User: The target is acyl carrier protein from Streptomyces, and the binder is a nanobody. Numbering simply counts along each chain as shown.
Target sequence: MPTDTEPAMPTDSGVPTDAEPVDSRSMAVDCGSMAVDVARIVADLLDVDQAGLTPATLLADIEGWDSVNQLRLLLHLERDLSAPLDYDRFLSAASLADLVLLARHTAAGTA
Starting nanobody: DVQLVESGGGLVQPGGSLRLSCAASESTLSIFSMAWYRQGPGEQRELVAVIVSQGKTNYADSVKGRFTISRDNAKNMVYLLMSNLRPEDTAVYYCNRASTAPWGQGTQVTVSS

Folding the sequences together gives this model.
């Protein structure tokens, strides 16, 4: 019997996910050999302190958040991920955690 | 390494229409969102319209109902149809894949009676 084989486990049908929940220490999304830090992008775009951002932070509560800056965020994320985002999911995102999960899904599809 | 060239600007009277064009040197633009921006005299550059790779569009509140962004992926072109133009729409218009440099030279739109 082979002793070094780890069987690939299908996780679920239709929704690829990272196994880890989003927490305050892990809002960066790995894109191969580099990381896309969602909280940093949001903080830089809105000119706010990144230290005050957590996965539970609601986007609408961040100073400077509006529909224009939402669209600017879409463009920055797509450029940094080098991949298109699901637009309906992006518009539905309420929290930083939602954005991180969307970015993880997107990055998993670009490999 | 993608070059974007804006054209189609000009002088127009209030209430008039123009169609701006954005030509890309590479076909990879079809997989990304594209946007139009504008910069009026003494102002910061502002987002006007976005078209995502799936064809959906979104607009700044100041232009909703008057401007239409579209794309022709076969020609590597993005367009901005501007209708019911107002003097406050006077600006240099830019297309870009993102909201940062590099920027093209843009195309001037002047709305004046």
């Amino acid at each position: 019997m082979p002793t070094d084989t780890e069987p690939a486990m299908p996780t679920d049908s239709g929704v690829p996910t990272d196994a880890e929940p989003v927490d305050s220490r892990s809002m960066a999304v790995d894109c191969g050999s580099m990381a896309v830090d969602v909280a940093r992008i949001v903080a830089d775009l809105l000119d706010v302190d990144q230290a005050g951002l957590t996965p539970a932070t609601l986007l609408a509560d961040i100073e400077g958040w509006d529909s224009v800056n939402q669209l600017r965020l879409l463009l920055h994320l797509e450029r940094d991920l080098s991949a298109p985002l699901d637009y309906d999911r992006f518009l539905s995102a309420a929290s930083l955690a939602d954005l991180v999960l969307l970015a993880r899904h997107t990055a998993a599809g670009t490999a | 390494d993608v070059q974007l060239v804006e054209s189609g600007g000009g002088l127009v009277q209030p209430g008039g229409s123009l169609r701006l064009s954005c030509a890309a040197s590479e076909s990879t633009l079809s997989i990304f969102s594209m946007a139009w921006y504008r910069q009026g005299p003494g102002e910061q550059r502002e987002l006007v319209a976005v078209i995502v790779s799936q064809g959906k569009t979104n607009y700044a509140d100041s232009v909703k109902g008057r401007f239409t962004i579209s794309r022709d992926n076969a020609k590597n072109m993005v367009y901005l149809l501007m209708s019911n133009l107002r003097p406050e729409d006077t600006a240099v218009y830019y297309c870009n894949r993102a909201s940062t440099a590099p920027w093209g030279q843009g195309t001037q739109v002047t709305v004046s009676s």
Nothing here was measured: every structure and every verdict on binding is a model's output. Real talk, is S33D + R97N + T100I bad news for binding?

Model: Yes, binding is predicted to suffer, and badly. S33 sits in CDR1, where the parent's serine hydrogen-bonds to the target's E78 through both its backbone and its side chain. In CDR3, T100 packs against the target's H76, while R97 only grazes L75 and R79. With all three changes, the model settles on no trustworthy placement, so there are no new contacts to read. One likely contributor is D33, which would bring a negative charge towards the negative E78, but the three changes can't be separated here. The parent stays as it is.

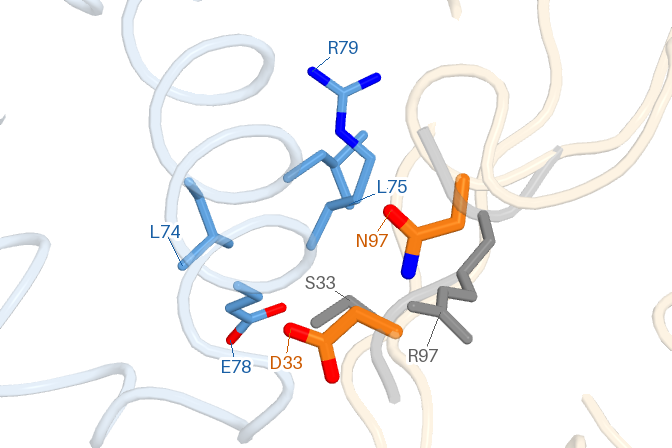
Close-up of S33D and R97N, with the old side chains in gray, the new ones in orange and target residues L74, L75, E78 and R79 in blue. These views use one predicted model apiece and draw its polar contacts as dashes; some don't hold up in repeat predictions, and the text doesn't count them.

User: Could S33D alone cost the binder some of its grip on the target?

Model: Yes, the grip is expected to loosen, though less drastically than with the trio. This time the pose is readable. D33 still lies against the target's E78, but the parent's two hydrogen bonds there are gone and two negative charges now sit close together. Nearby, the binder's A35 also loses its packing on L75. The probable reason is repulsion between the acids: serine is neutral and can share a hydrogen bond with E78, whereas aspartate meets it with like charge. The parent keeps S33.

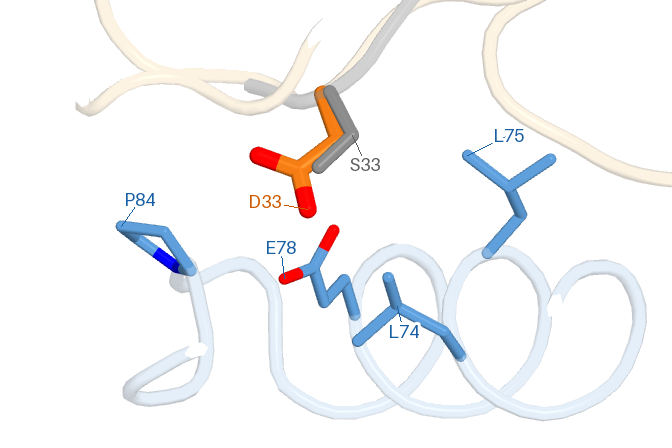
Close-up of S33D beside target residues L74, L75, E78 and P84.

User: Suppose S33V + A98S + S99N were present. Would this binder become a poorer binder of the target?

Model: Yes, a much poorer one, by prediction. In the parent, S33 hydrogen-bonds to the target's E78, and two CDR3 residues work nearby: A98 packs on R79 and S99 hydrogen-bonds to H76. The variant gives no dependable pose, so the fate of those contacts is unknown. Valine's side chain is purely hydrocarbon and can't replace the serine side chain's hydrogen bond to E78, which may be part of the problem. How much A98S or S99N adds can't be told. The parent is unchanged.

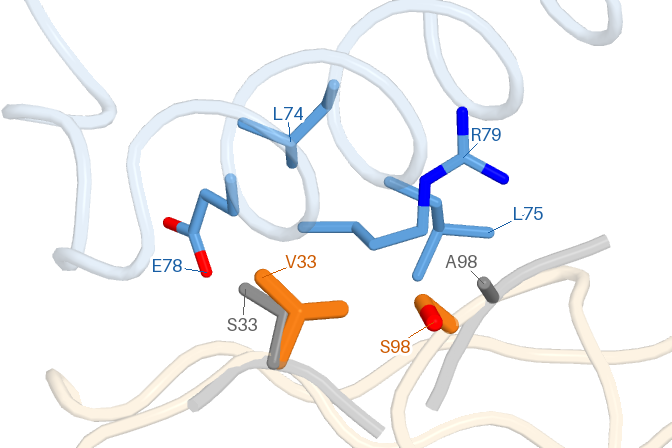
Close-up of S33V and A98S near target residues L74, L75, E78 and R79.

User: What happens to binding of the target when the binder carries I31R + Q54G + A98G?

Model: Binding probably improves, by a plain margin. The changed residues themselves gain little: R31, in CDR1, grazes the target's P84 much as I31 did; G54, in CDR2, loses a faint touch on Y87; and G98 has less contact with R79 than A98 had. The gains appear around them. The binder's D1 forms a salt bridge with R79, T100 makes a backbone hydrogen bond to R79, and S99 swaps its hydrogen bond to H76 for one to the backbone of R72. Perhaps the smaller residue at 98 gives CDR3 room to resettle, but the gain belongs to the three changes together. All three are carried forward, so this variant is the new parent.

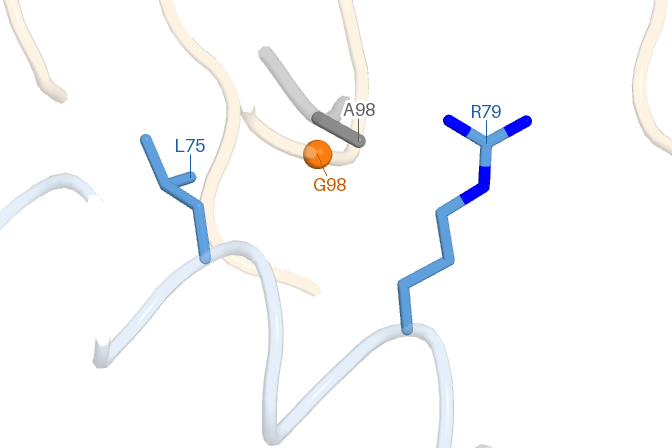
Close-up of A98G beside target residues L75 and R79.

User: With respect to the target, is the S99R variant predicted to be an improvement on the parent?

Model: No, it's a large step backward. In the parent, S99 packs on the target's R72 and hydrogen-bonds to its backbone. R99 turns to H76 instead, packing on it and hydrogen-bonding to it. Meanwhile D1 loses its salt bridge with R79, and T100 its backbone hydrogen bond to the same residue. A fair inference is that a positive side chain is poorly matched to a patch that already holds the positive R72. S99 stays in the parent.

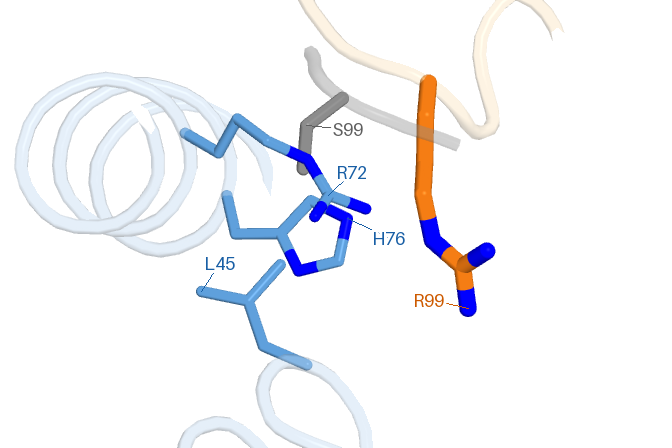
Close-up of S99R with target residues L45, R72 and H76.

User: Real talk, is S99E bad news for binding?

Model: No, good news: binding is predicted to rise by a large margin. At the same CDR3 position, E99 forms a salt bridge with the target's R72, hydrogen-bonds to H76 and packs on both. G98 also gains a backbone hydrogen bond to R79. There are losses too: D1's salt bridge and T100's backbone hydrogen bond, both to R79, and A35's packing on L75. The likely reason for the net gain is charge, since a negative side chain suits R72 where a positive one did not. As the only change, S99E earns the credit, and it joins the parent.

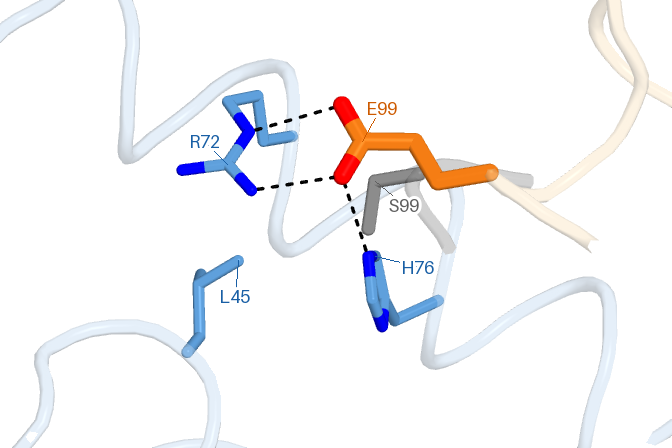
Close-up of S99E with target residues L45, R72 and H76.

User: Could K56R + T100Q cost the binder some of its grip?

Model: No, the grip is expected to stay about as it was. K56, in CDR2, packs on the target's Y87 and forms a salt bridge with D88, and R56 does both as well. In CDR3, Q100 packs on R79, which T100 only brushes. F32 and L47 also pick up a little packing, on A83 and R72. The level result at 56 makes sense if what counts there is a long, positively charged side chain. The extra packing brings no visible benefit, and the parent keeps K56 and T100.

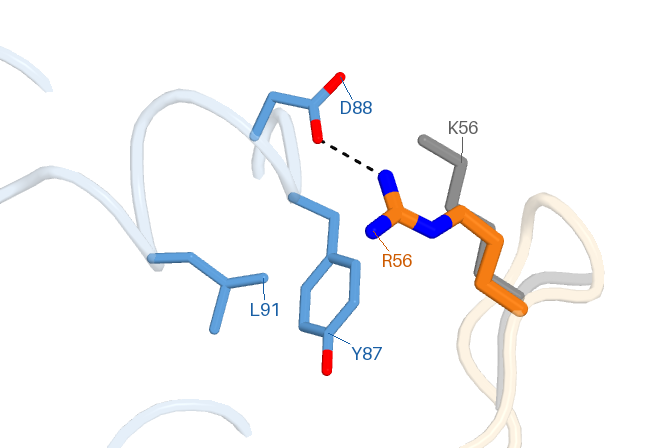
Close-up of K56R near target residues Y87, D88 and L91.

User: Suppose E99D were present. Would this become a poorer binder?

Model: Yes, a plainly poorer one, according to the model. D99 keeps the negative charge and the salt bridge with the target's R72, but it loses the packing on R72 and the hydrogen bond to H76. G98's backbone hydrogen bond to R79 goes as well. A35 regains its packing on L75, which evidently doesn't make up the difference. Aspartate is one carbon shorter than glutamate, so it probably can't serve R72 and H76 equally well. Charge alone isn't enough here; reach seems to matter too. E99 remains.

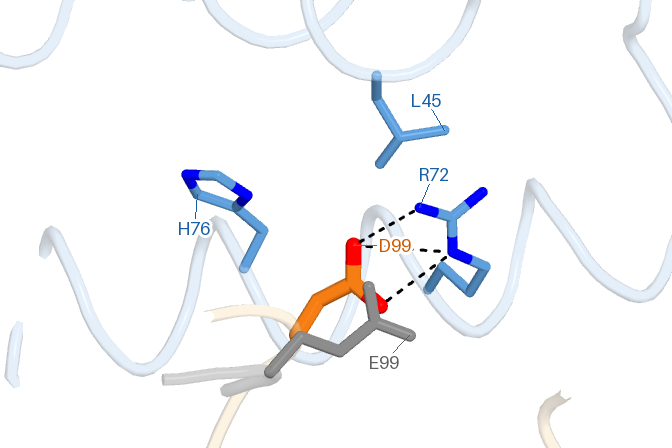
Close-up of E99D with target residues L45, R72 and H76.

User: What happens to binding when the binder carries F32T + V52T?

Model: Binding probably improves, again by a plain margin. In CDR1, F32 packs on the target's S82, while the smaller T32 packs on E78 and A83. In CDR2, T52 keeps the packing on Y87 that V52 had. A35 also recovers its contact with L75. These are modest shifts, and they don't fully explain the gain or show which threonine deserves more of it. Both changes go forward into the new parent.

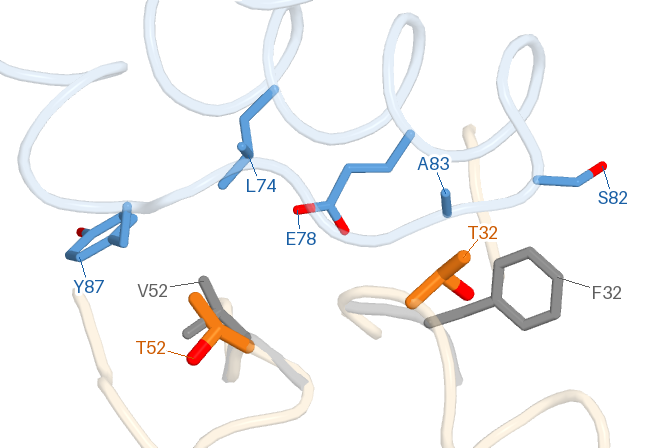
Close-up of F32T and V52T with target residues L74, E78, S82, A83 and Y87.

User: With respect to the target, is the S33W + N58V variant expected to be an improvement on that parent?

Model: No, a big step backward. The parent's S33 holds E78 with its two hydrogen bonds, and N58, in CDR2, packs on the target's L71 and hydrogen-bonds to Y87. The variant has no reliable pose. Tryptophan is far bulkier than serine, and valine's side chain can't hydrogen-bond to Y87, so either change could plausibly hurt; the pair doesn't reveal which one does. S33 and N58 stay.

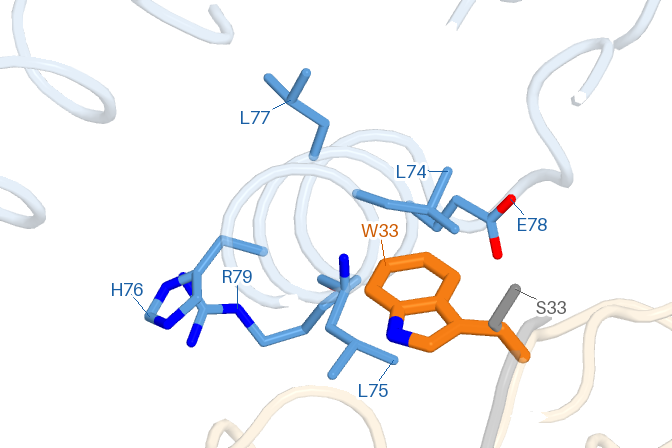
Close-up of S33W, laid onto the earlier design's pose, with target residues L74, L75, H76, L77, E78 and R79.

User: Real talk, is R31S + M34F + G98L bad news for binding?

Model: Yes, binding is predicted to suffer heavily. In the current parent, R31's side chain hydrogen-bonds to the backbone of the target's S82, M34 lightly touches L75, and G98 makes its backbone hydrogen bond to R79. The model can't place the variant with any confidence, so none of these can be followed. Leucine adds bulk where the parent has no side chain at all, which may disturb the close approach at 98, but the blame can't be divided among the three. The parent holds.

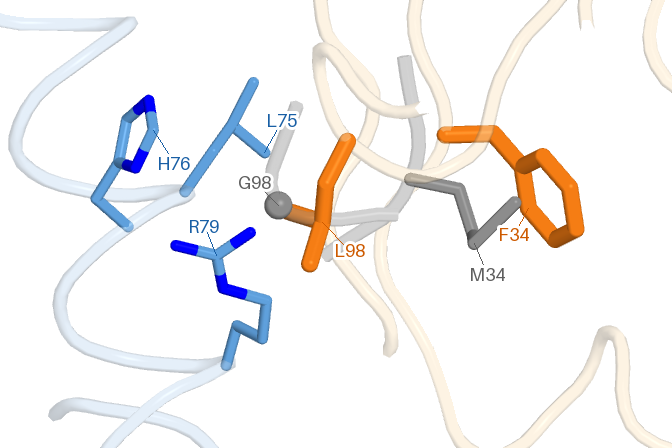
Close-up of G98L and M34F with target residues L75, H76 and R79.

User: Could S33A + N58S + R97Y cost the binder some of its grip?

Model: Yes, a great deal of it, by prediction. A33 keeps the backbone hydrogen bond to E78 but lacks the side-chain one. S58 still packs on L71 yet loses its hydrogen bond to Y87, and K56 loses its salt bridge with D88. On the other side, Y97 packs on R79, S53 gains a hydrogen bond to E78, and G98's backbone bonds to H76 instead of R79. The lost polar contacts are the likeliest reason, with no way to rank the three changes. None is adopted.

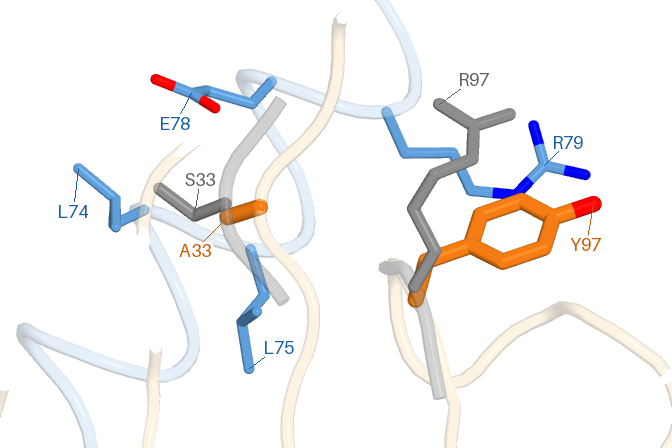
Close-up of S33A and R97Y with target residues L74, L75, E78 and R79.

User: Suppose R31L + S53D + G98K were present. Would this be a poorer binder?

Model: Yes, much poorer in the model. L31 gives up the hydrogen bond to the backbone of S82 and only skims A83 and P84. D53, in CDR2, touches P84 as faintly as S53 did. K98 packs on the target's R79 but loses the backbone hydrogen bond there, and the binder's own R97 now sits close to R79 too. Crowding positive charges around R79 is a reasonable suspect, though the three changes arrive together. The parent is untouched.

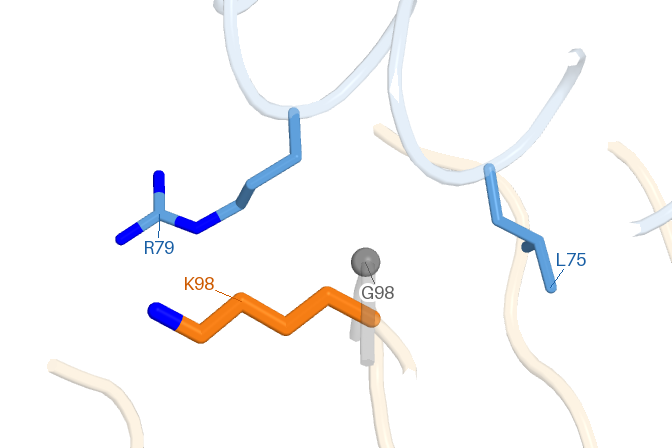
Close-up of G98K beside target residues L75 and R79.

User: What happens to binding when the binder carries R31N alone?

Model: Binding probably stays level. N31 loses the hydrogen bond that R31 makes to the backbone of the target's S82, and merely brushes P84. Since this is the only change, that hydrogen bond appears to contribute little, perhaps because it lies at the edge of the contact area. With no gain to carry forward, the parent keeps R31.

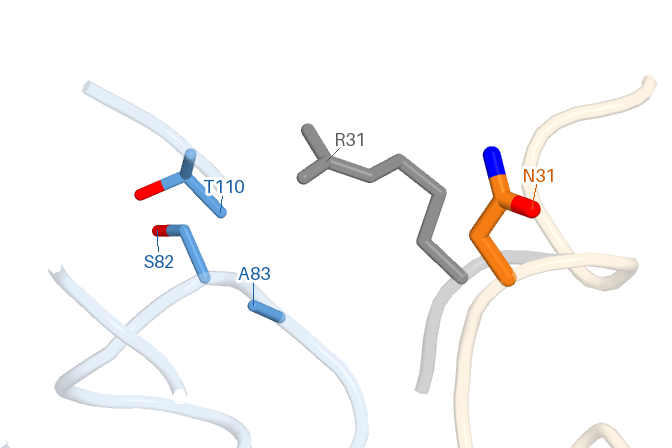
Close-up of R31N near target residues S82, A83 and T110.

User: With respect to the target, is K56Y + E99W predicted to be an improvement on the parent?

Model: No, a large step backward. Y56 still packs on the target's Y87 but loses the salt bridge with D88. W99 reaches more of the target, packing on D44, L45, R72 and H76 and keeping a hydrogen bond to H76, yet the salt bridge with R72 is gone. Hydrogen bonds from N58 to Y87 and from G98's backbone to R79 disappear as well. Apparently the added aromatic surface doesn't repay two lost charge pairs, though the shares of 56 and 99 remain unknown. K56 and E99 stay.

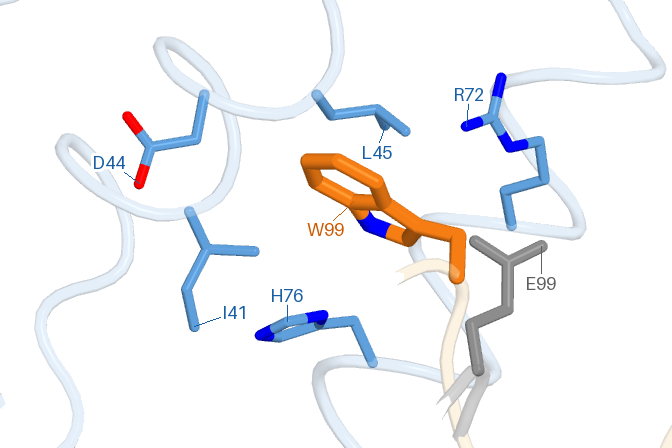
Close-up of E99W with target residues I41, D44, L45, R72 and H76.

User: Real talk, is E99S bad news for binding?

Model: Yes, binding is predicted to drop sharply. S99 packs on the target's R72 and does nothing more: the salt bridge, the contacts with H76 and G98's backbone hydrogen bond to R79 are all missing. Serine is short and uncharged, so it can't replace what glutamate offers R72. This is a single change, so the loss traces to position 99. E99 is kept.

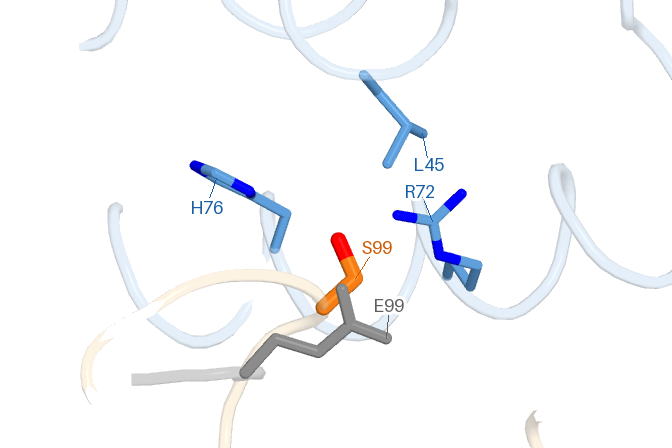
Close-up of E99S with target residues L45, R72 and H76.

User: Could T32L + N58T + G98D cost the binder some of its grip?

Model: Yes, heavily, by prediction, even though several contacts look healthy. L32 packs on A83 and P84 instead of E78 and A83. T58 keeps both the packing on L71 and the hydrogen bond to Y87. D98 even forms a salt bridge with R79 and packs on L75, H76 and R79, but its backbone hydrogen bond to R79 is lost, and E99 no longer packs on H76. These contacts don't account for so large a fall, and the changes can't be told apart. The parent stands.

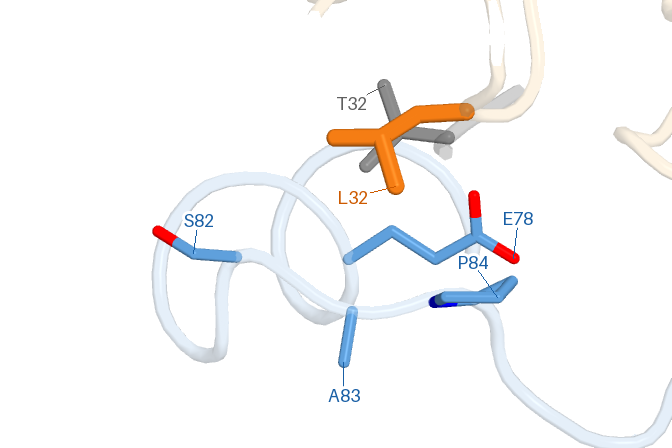
Close-up of T32L with target residues E78, S82, A83 and P84.

User: Suppose T32N + T100P were present. Would this be a poorer binder?

Model: Yes, a far poorer one in the model. N32's side chain hydrogen-bonds to the backbone of E78, P100 only grazes H76 and R79, and R97 now packs on R79. Those additions come with damage next door: E99 loses its packing on R72 and all its contact with H76. That weakening of E99 is the probable reason, though which change causes it is unclear. Neither is adopted.

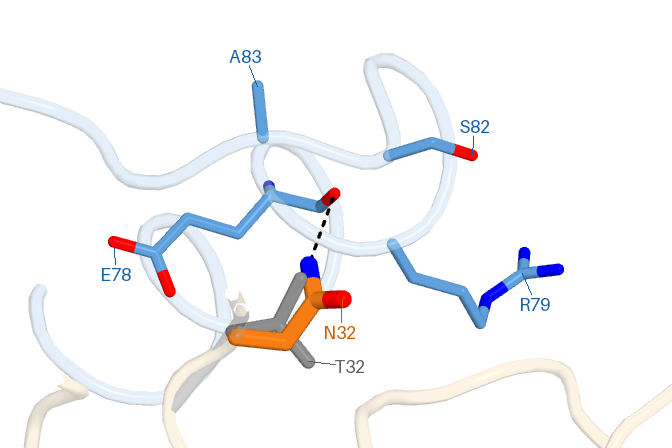
Close-up of T32N with target residues E78, R79, S82 and A83.

User: Which design is the best overall, then?

Model: The parent from F32T + V52T, which also carries I31R, Q54G, A98G and S99E. It is predicted to bind far better than the starting nanobody, with a confidently modelled interface.
Best design: DVQLVESGGGLVQPGGSLRLSCAASESTLSRTSMAWYRQGPGEQRELVAVITSGGKTNYADSVKGRFTISRDNAKNMVYLLMSNLRPEDTAVYYCNRGETAPWGQGTQVTVSS

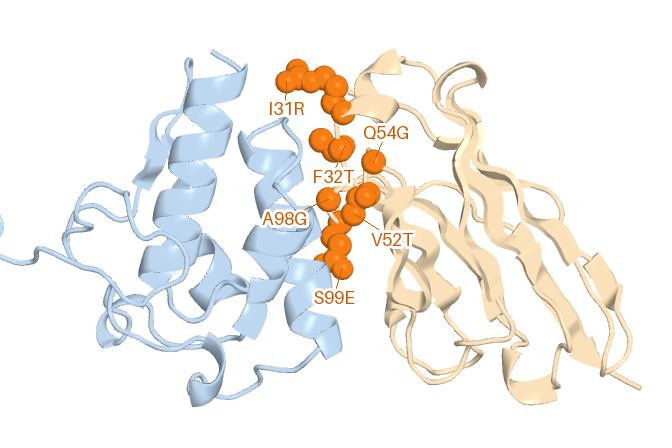
The whole final complex, with the target in pale blue, the binder in pale orange and the side chains that differ from the start as orange spheres.

User: What does this target want from a binder?

Model: The predictions favor matching its charges while keeping its greasy patch covered. The clearest lesson is at 99: glutamate, negative and long enough to reach both R72 and H76. Aspartate is weaker, serine much weaker, and arginine fared badly even against serine; tryptophan also failed, though alongside K56Y.

At 33, keep a small, neutral residue that can hydrogen-bond to E78. Serine does this, and aspartate alone is worse. Valine, tryptophan and alanine appear only in failed combinations. At 56, a long positive side chain suits Y87 and D88: lysine and arginine look equivalent. At 58, asparagine serves L71 and Y87, but its replacements were never tested alone.

At 98, glycine is the safest choice. It arrived within a better trio, while leucine, lysine and aspartate all came in losing groups. Threonine at 32 and 52 rests on a winning pair, so their separate worth is open. Position 31 looks forgiving, since asparagine matches arginine there.

Beneath these polar contacts, A35, L47 and V50 cover V68, L71 and L75. They were never changed, so keeping them small or greasy is a sensible default, not a tested rule. Above all, avoid an acid facing E78 and a positive side chain at 99 beside R72, and don't assume that more contact means better predicted binding.